Biochemist: The target is a protein adenylyltransferase from Pseudomonadota, possibly a single domain of it.

Its sequence: MKLRTVDISKADTRFCNVQWIEKESGKIFGMLRKEDYLTSLSRDQLVAKAAEYYGDINMIHPFREGNGRAQRIFFEHLIVNAGFDITWEGINPERWIKANEATVVCNYAPLADIFENCIGEPLAP

The starting 80-residue minibinder: MSERERLLREAERLVEESGSALLAEAYRLAAAELRRLREEGGSEEAEEEVEASMRPFAKMAERYERWRERRARRRGERRQ

Predicted starting complex, target first:
Amino acid sequence: MKLRTVDISKADTRFCNVQWIEKESGKIFGMLRKEDYLTSLSRDQLVAKAAEYYGDINMIHPFREGNGRAQRIFFEHLIVNAGFDITWEGINPERWIKANEATVVCNYAPLADIFENCIGEPLAP
Amino acid sequence: MSERERLLREAERLVEESGSALLAEAYRLAAAELRRLREEGGSEEAEEEVEASMRPFAKMAERYERWRERRARRRGERRQ
């Protein structure tokens, strides 16, 4: 009898490979640090960069299913720290799914279009 | 306990209180790198760079908490 999963060995390696996750996470957070956690950007630059980082982090997150909220909370921290309001209200779920799927092939424009509406006005100091 | 250790614990507490699991994971990865550098004889410059990368997380958590409080007050005012 043969298992139905595409590749249990590969899936187990991906989910259990803590060293790979740490390495890839380190690269992304290193780039984020070099960019001052997006605090030196114009709003238009912030929208574009947030979409890029969101898609890239989503690719390495070991528990992608059920962890979308944790990732959104992380981006709330980044955007608020950069000085802007943010809300996830009013996003069409199908559009959200398609935008995130596009990031798999490095097409961040659909997600950036969503973030253009999610990232709000500058916050008072 | 060293000043560095105290700062790391304070940042970890602030991150955990903010409720950001991914931010806490980023902090843990940075702390693990700092431990590896100390054990492997890494340069003081490299250790200082890792420590500096951890300080912004405490500020993020503070700003996020204030933002969350402001948002709750705005929502409470509308729900009278």

Where do they meet?

Structural biologist: Binder helices 2 and 3 cover a mostly helical site, where the target's aromatic F29, Y37 and F74 lie among polar E22, H77 and N81. All structures and binding changes here are computed, not measured.

Biochemist: In the first trial, which binds more strongly, L23I with M60L or the start?

Structural biologist: The start is predicted to be far stronger and remains the running best. Its L23, in helix 2, meets target F74 and H77, while M60, in helix 3, meets target Y37, L78 and N81. The variant cannot be placed reliably, so contacts cannot assign blame.

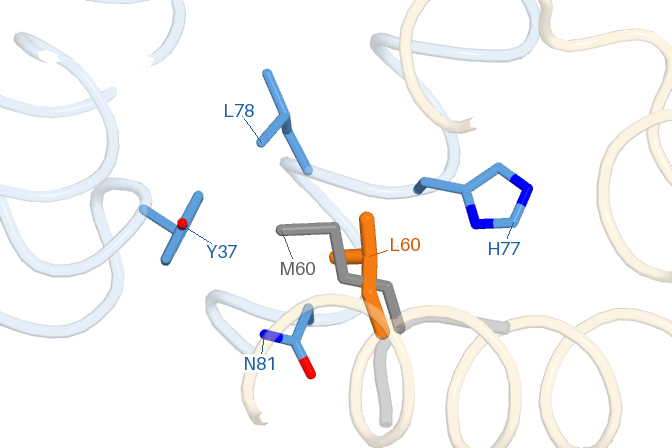
M60L near target Y37, H77, L78 and N81, with the old side chain gray, the new orange and target residues blue. The close-ups each come from a single predicted structure, whose polar contacts are dashed; a bond that most other predictions lack is treated as absent in the text.

Biochemist: True or false: E25L costs some binding.

Structural biologist: False; predicted binding improves, so it is kept. In helix 2, glutamate only grazes target F63. Leucine rests against target P62, and binder A21 gains contact with F63, suggesting that this patch welcomes nonpolar groups.

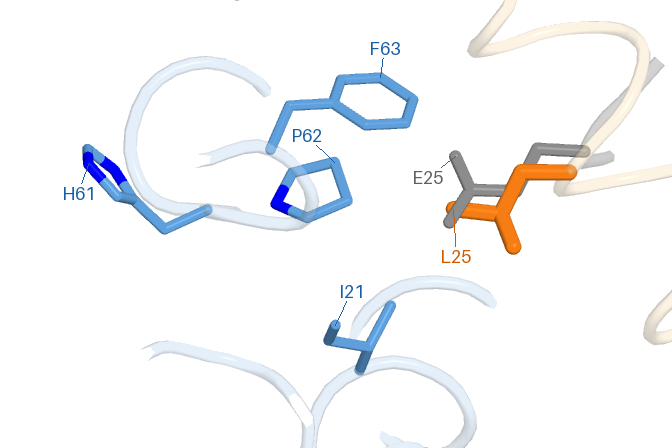
E25L near target I21, H61, P62 and F63.

Biochemist: Is binding enhanced by S18H with R63H?

Structural biologist: No, it is predicted to diminish. Serine in helix 1 contacts target H77, whereas histidine merely brushes target I73. At binder position 63, histidine still hydrogen-bonds to target N81 but loses the bond to its backbone, perhaps lacking arginine's reach.

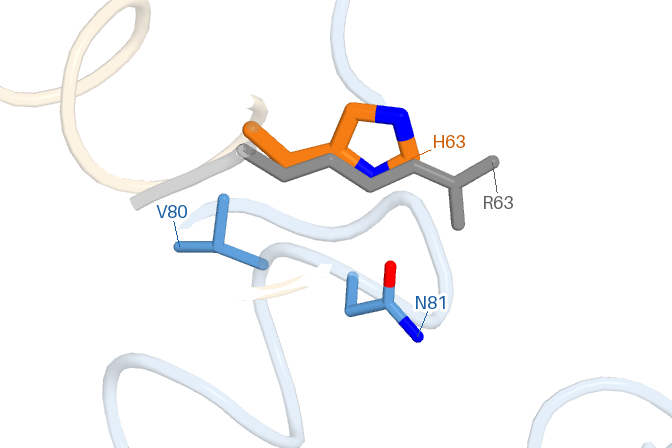
R63H near target V80 and N81.

Biochemist: Are L23M and L29F likely to reinforce the interaction?

Structural biologist: No, they are expected to undermine it. Methionine keeps leucine's partners, and the new phenylalanine adds target F29 to E22 and S25. However, binder R63 loses its bond to target N81's backbone, so the bulk may shift the binder.

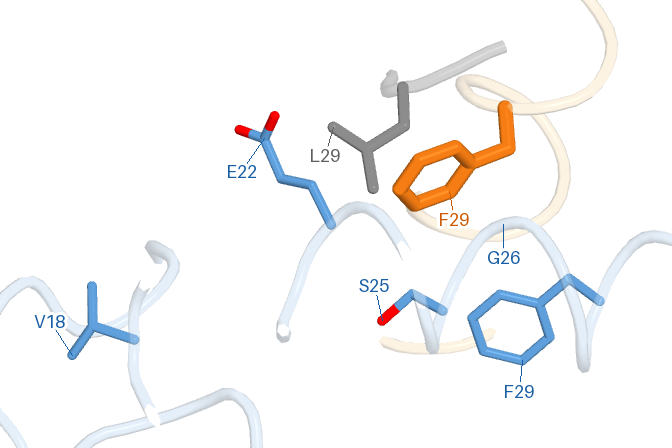
L29F near target V18, E22, S25, G26 and F29.

Biochemist: Following A32R and F57L, how does the binder compare with the running best?

Structural biologist: Its modelled binding is better, and both edits carry forward. Arginine in helix 2 forms a salt bridge with target E22, where alanine has no stable partner. Leucine preserves phenylalanine's contact with target Y37, and binder M60 gains target H77. The charge pair plausibly helps, but is not tested alone.

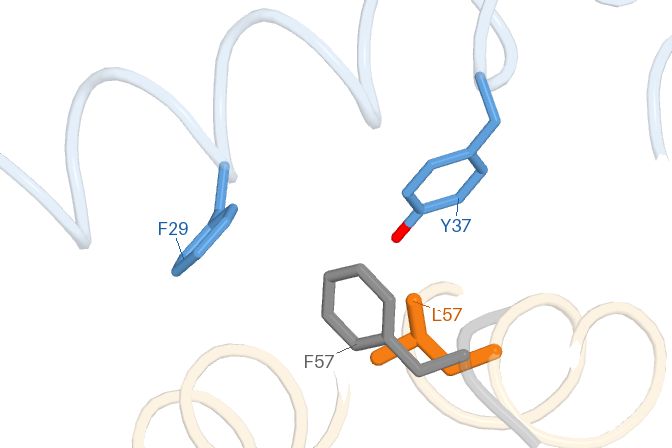
F57L near target F29 and Y37.

Biochemist: Estimate whether S18L with R75K improves, impairs or maintains binding.

Structural biologist: The predictions say it impairs binding. Leucine only skims target H77, which serine sits against, and lysine loses arginine's salt bridge from helix 3 to target E89. Either loss could matter.

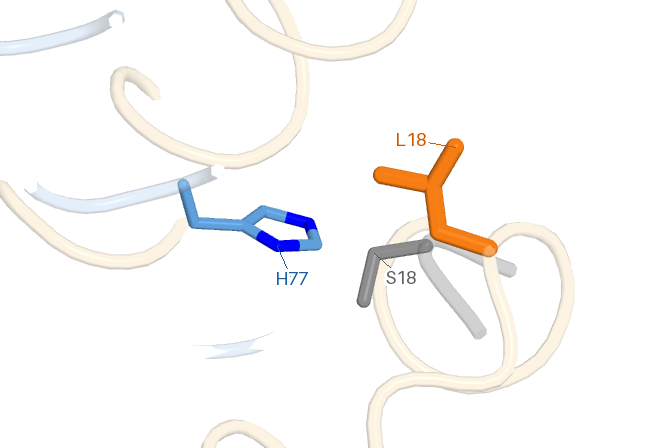
S18L beside target H77.

Biochemist: Rank S53E with R55E against the running best.

Structural biologist: The running best is predicted to bind more strongly. Glutamate at 53 still meets target R33 but lacks the backbone hydrogen bond to target Y37, and binder R63 releases target N81's backbone. Binder position 55 has no lasting contact either way, so the lost bonds are likelier causes.

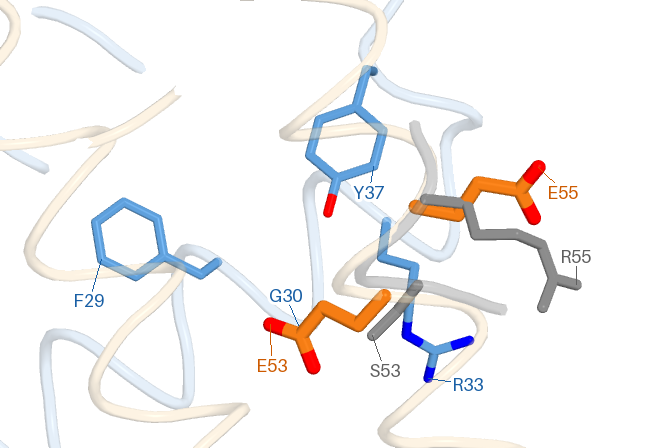
S53E and R55E with target F29, G30, R33 and Y37.

Biochemist: True or false: L22V with L29V sacrifices binding.

Structural biologist: True, computed binding falls. Valine at 22 trades target Q71 for F29, while valine at 29 loses target S25 and F29, keeping only E22. Binder L25 also leaves target F29. Shorter side chains probably fill this surface less well.

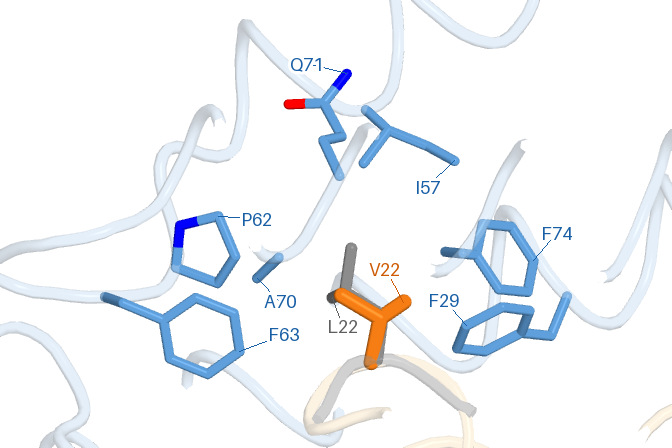
L22V among target F29, I57, P62, F63, A70, Q71 and F74.

Biochemist: Does A61E enhance binding?

Structural biologist: No, modelled binding diminishes. Alanine in helix 3 hardly reaches target H77, and glutamate hydrogen-bonds to it, but binder R63 loses its bond to target N81's backbone. The new bond may not repay that loss and the cost of partly burying a charge.

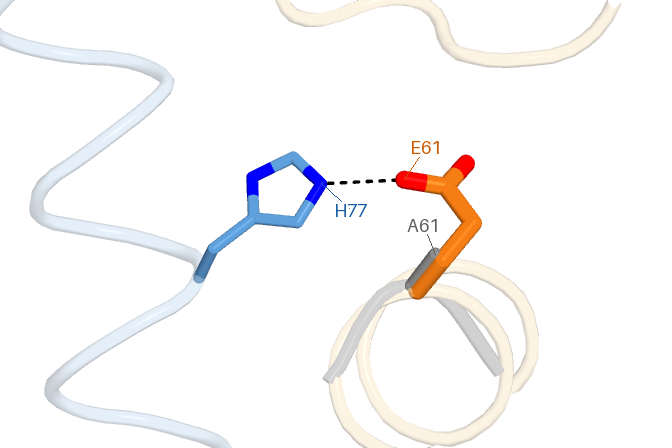
A61E beside target H77.

Biochemist: Should K59N with M60S reinforce the interaction?

Structural biologist: No, it is predicted to weaken greatly. Methionine spans target Y37, H77, L78 and N81; serine retains only N81. Asparagine loses lysine's faint contact with N81, and binder R63 again loses the backbone bond. Stripping away methionine's nonpolar surface is the likeliest cause, though it is not isolated.

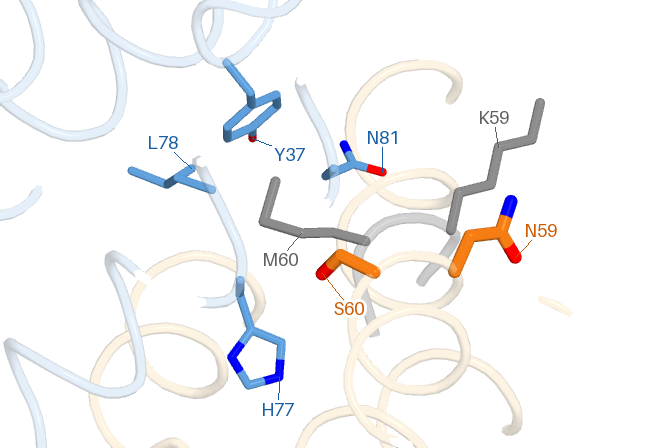
M60S and K59N with target Y37, H77, L78 and N81.

Biochemist: After R74H, how does binding compare?

Structural biologist: It is comparable in the predictions, so the running best stands. Histidine, late in helix 3, gives up arginine's salt bridge to target D85 and finds no replacement, suggesting that this pair contributes little.

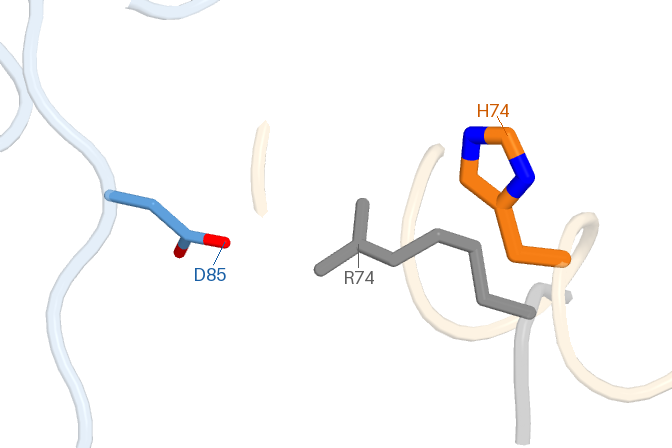
R74H near target D85.

Biochemist: What is your estimate for R28E with R75K?

Structural biologist: They are expected to impair binding. Lysine again forfeits the salt bridge to target E89. Neither residue at binder position 28 holds a consistent contact, though reversing a charge could act at a distance.

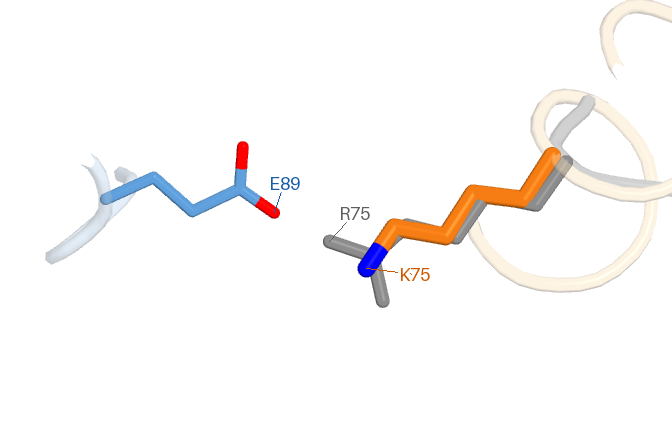
R75K near target E89.

Biochemist: Which binds more strongly, S53I or the running best?

Structural biologist: The running best, as modelled. Isoleucine keeps target R33 but loses the backbone hydrogen bond to target Y37. Binder L25 and L29 both lose target F29, and L29 also loses target S25, as though the branched side chain props the interface open.

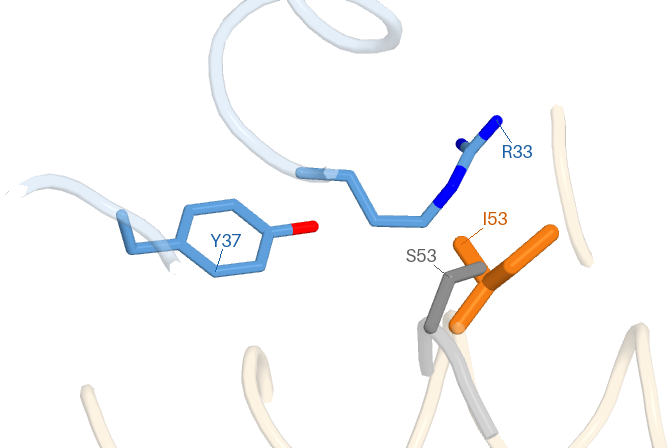
S53I near target R33 and Y37.

Biochemist: True or false: L22Y with R32A costs binding.

Structural biologist: False; predicted binding is about the same, and neither edit is kept. Tyrosine retains leucine's partners and adds target F29, I57 and P62, while alanine removes the salt bridge to target E22. A gain and a loss may cancel.

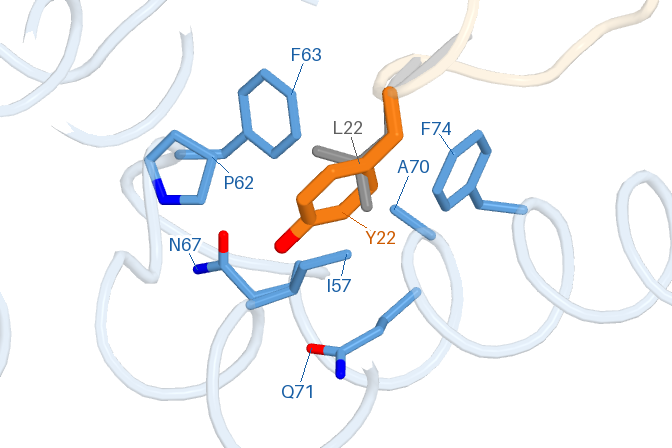
L22Y among target I57, P62, F63, N67, A70, Q71 and F74.

Biochemist: Is binding enhanced by R28A?

Structural biologist: No, it is computed to decline. Neither arginine nor alanine at this helix 2 position engages the target consistently in this trial, so the contacts leave the result unexplained.

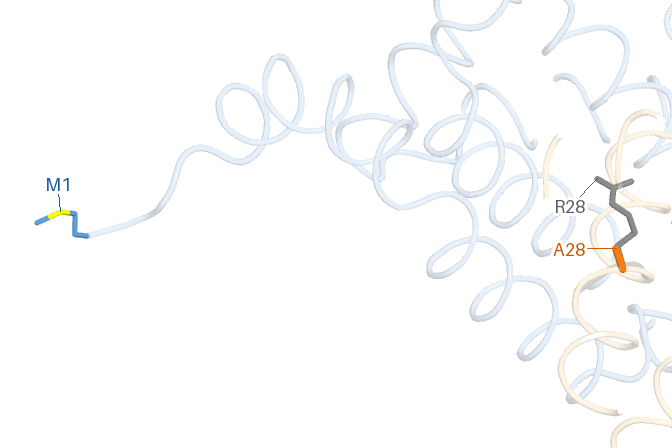
R28A near target M1.

Biochemist: Are A21P and A24E likely to strengthen the interaction?

Structural biologist: Yes, that is the prediction, and both join the running best. Alanine at 21 touches target M1 and F63; proline touches F63 and A70. Proline's rigid ring may suit the start of helix 2. Binder position 24 stays without a regular partner, but its contribution cannot be excluded.

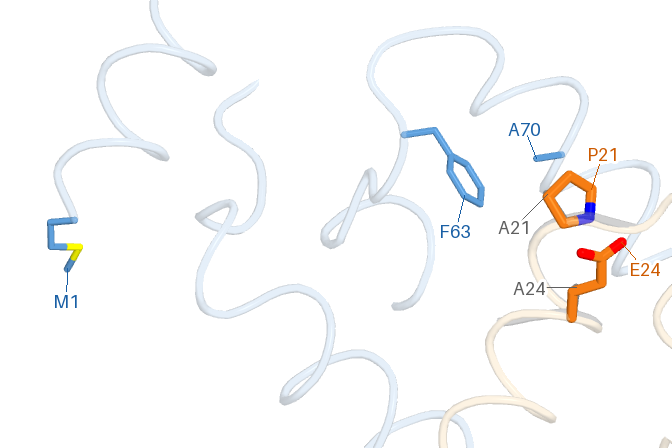
A21P and A24E with target M1, F63 and A70.

Biochemist: Following K59R, how does the binder compare?

Structural biologist: It is expected to bind comparably, so lysine stays. Both positive side chains in helix 3 only graze target N81. A salt bridge appears between binder R75 and target E89, without evident benefit.

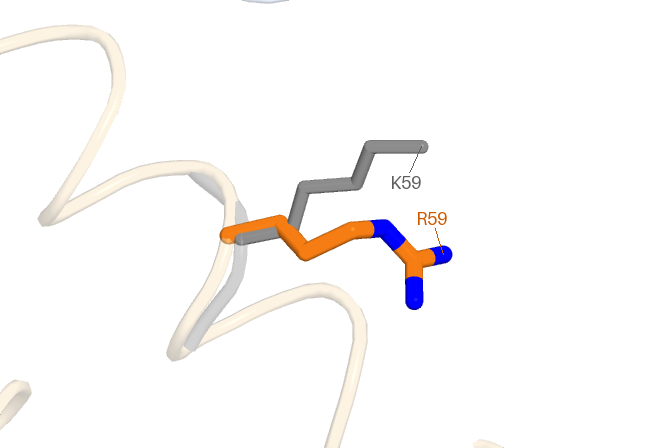
K59R, with no target residue close enough to draw.

Biochemist: Does S20A improve, impair or maintain binding?

Structural biologist: It improves predicted binding and is adopted. In the loop before helix 2, serine brushes target I73, F74 and H77, and alanine just I73 and H77. Binder L29 exchanges target E22 for G26, and binder R75 pairs with target E89, so the benefit may be indirect.

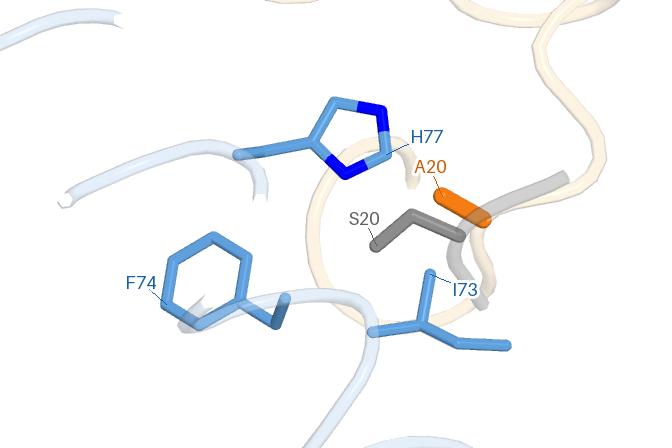
S20A near target I73, F74 and H77.

Biochemist: Rank L25E with P56A against the running best.

Structural biologist: The variant is predicted to be stronger, and both edits are kept. The restored glutamate touches target F29 as leucine does, but approaches the like charge of target E22. Alanine loses proline's contact with target Y37, and binder S53 loses its backbone bond there. These contacts do not explain the gain. Removing proline from within helix 3 may stabilize it, but that is untested alone.

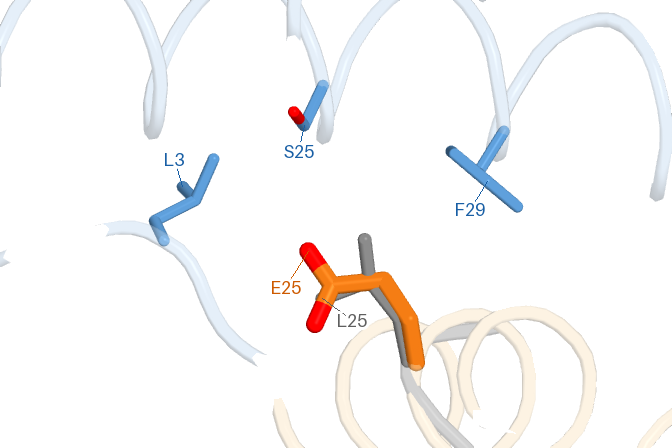
L25E near target L3, S25 and F29.

Biochemist: Which design is best overall?

Structural biologist: That variant, predicted to bind far better than the start, with a confidently modelled interface. It carries S20A, A21P, A24E, A32R, P56A and F57L.

Its sequence: MSERERLLREAERLVEESGAPLLEEAYRLAARELRRLREEGGSEEAEEEVEASMRALAKMAERYERWRERRARRRGERRQ

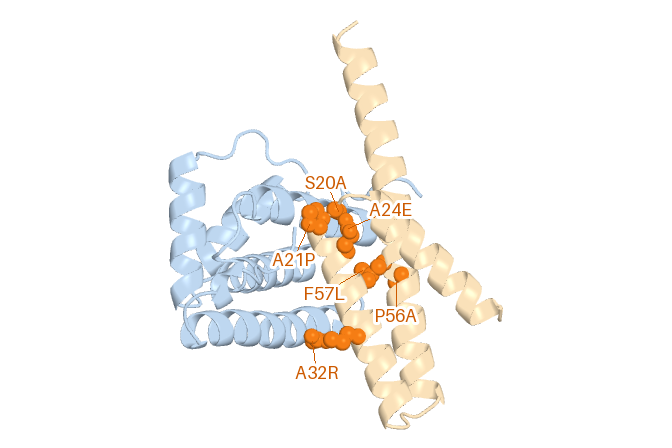
The final complex, with the target pale blue, the binder pale orange and side chains differing from the start as orange spheres.

Biochemist: What does this target want from a binder?

Structural biologist: The predictions favor a nonpolar face on helix 2, with L22 and L23 against target F74 and A26 and L29 against target F29. Small A20 and rigid P21 lead into it. Binder R28 and R32 supply positive charge, both pairing with target E22 in the final model.

On helix 3, they favor small S53 beside target R33, nonpolar L57 and long M60 against target Y37, and R63 hydrogen-bonding to target N81. Aromatic Y64 and W67 cover the region around target E76, though no trial varies them.

They disfavor bulkier residues at binder positions 18 and 53, glutamate at 61, paired valines at 22 and 29, losing R28, and especially designs that replace M60, although several of these lessons rest on paired edits.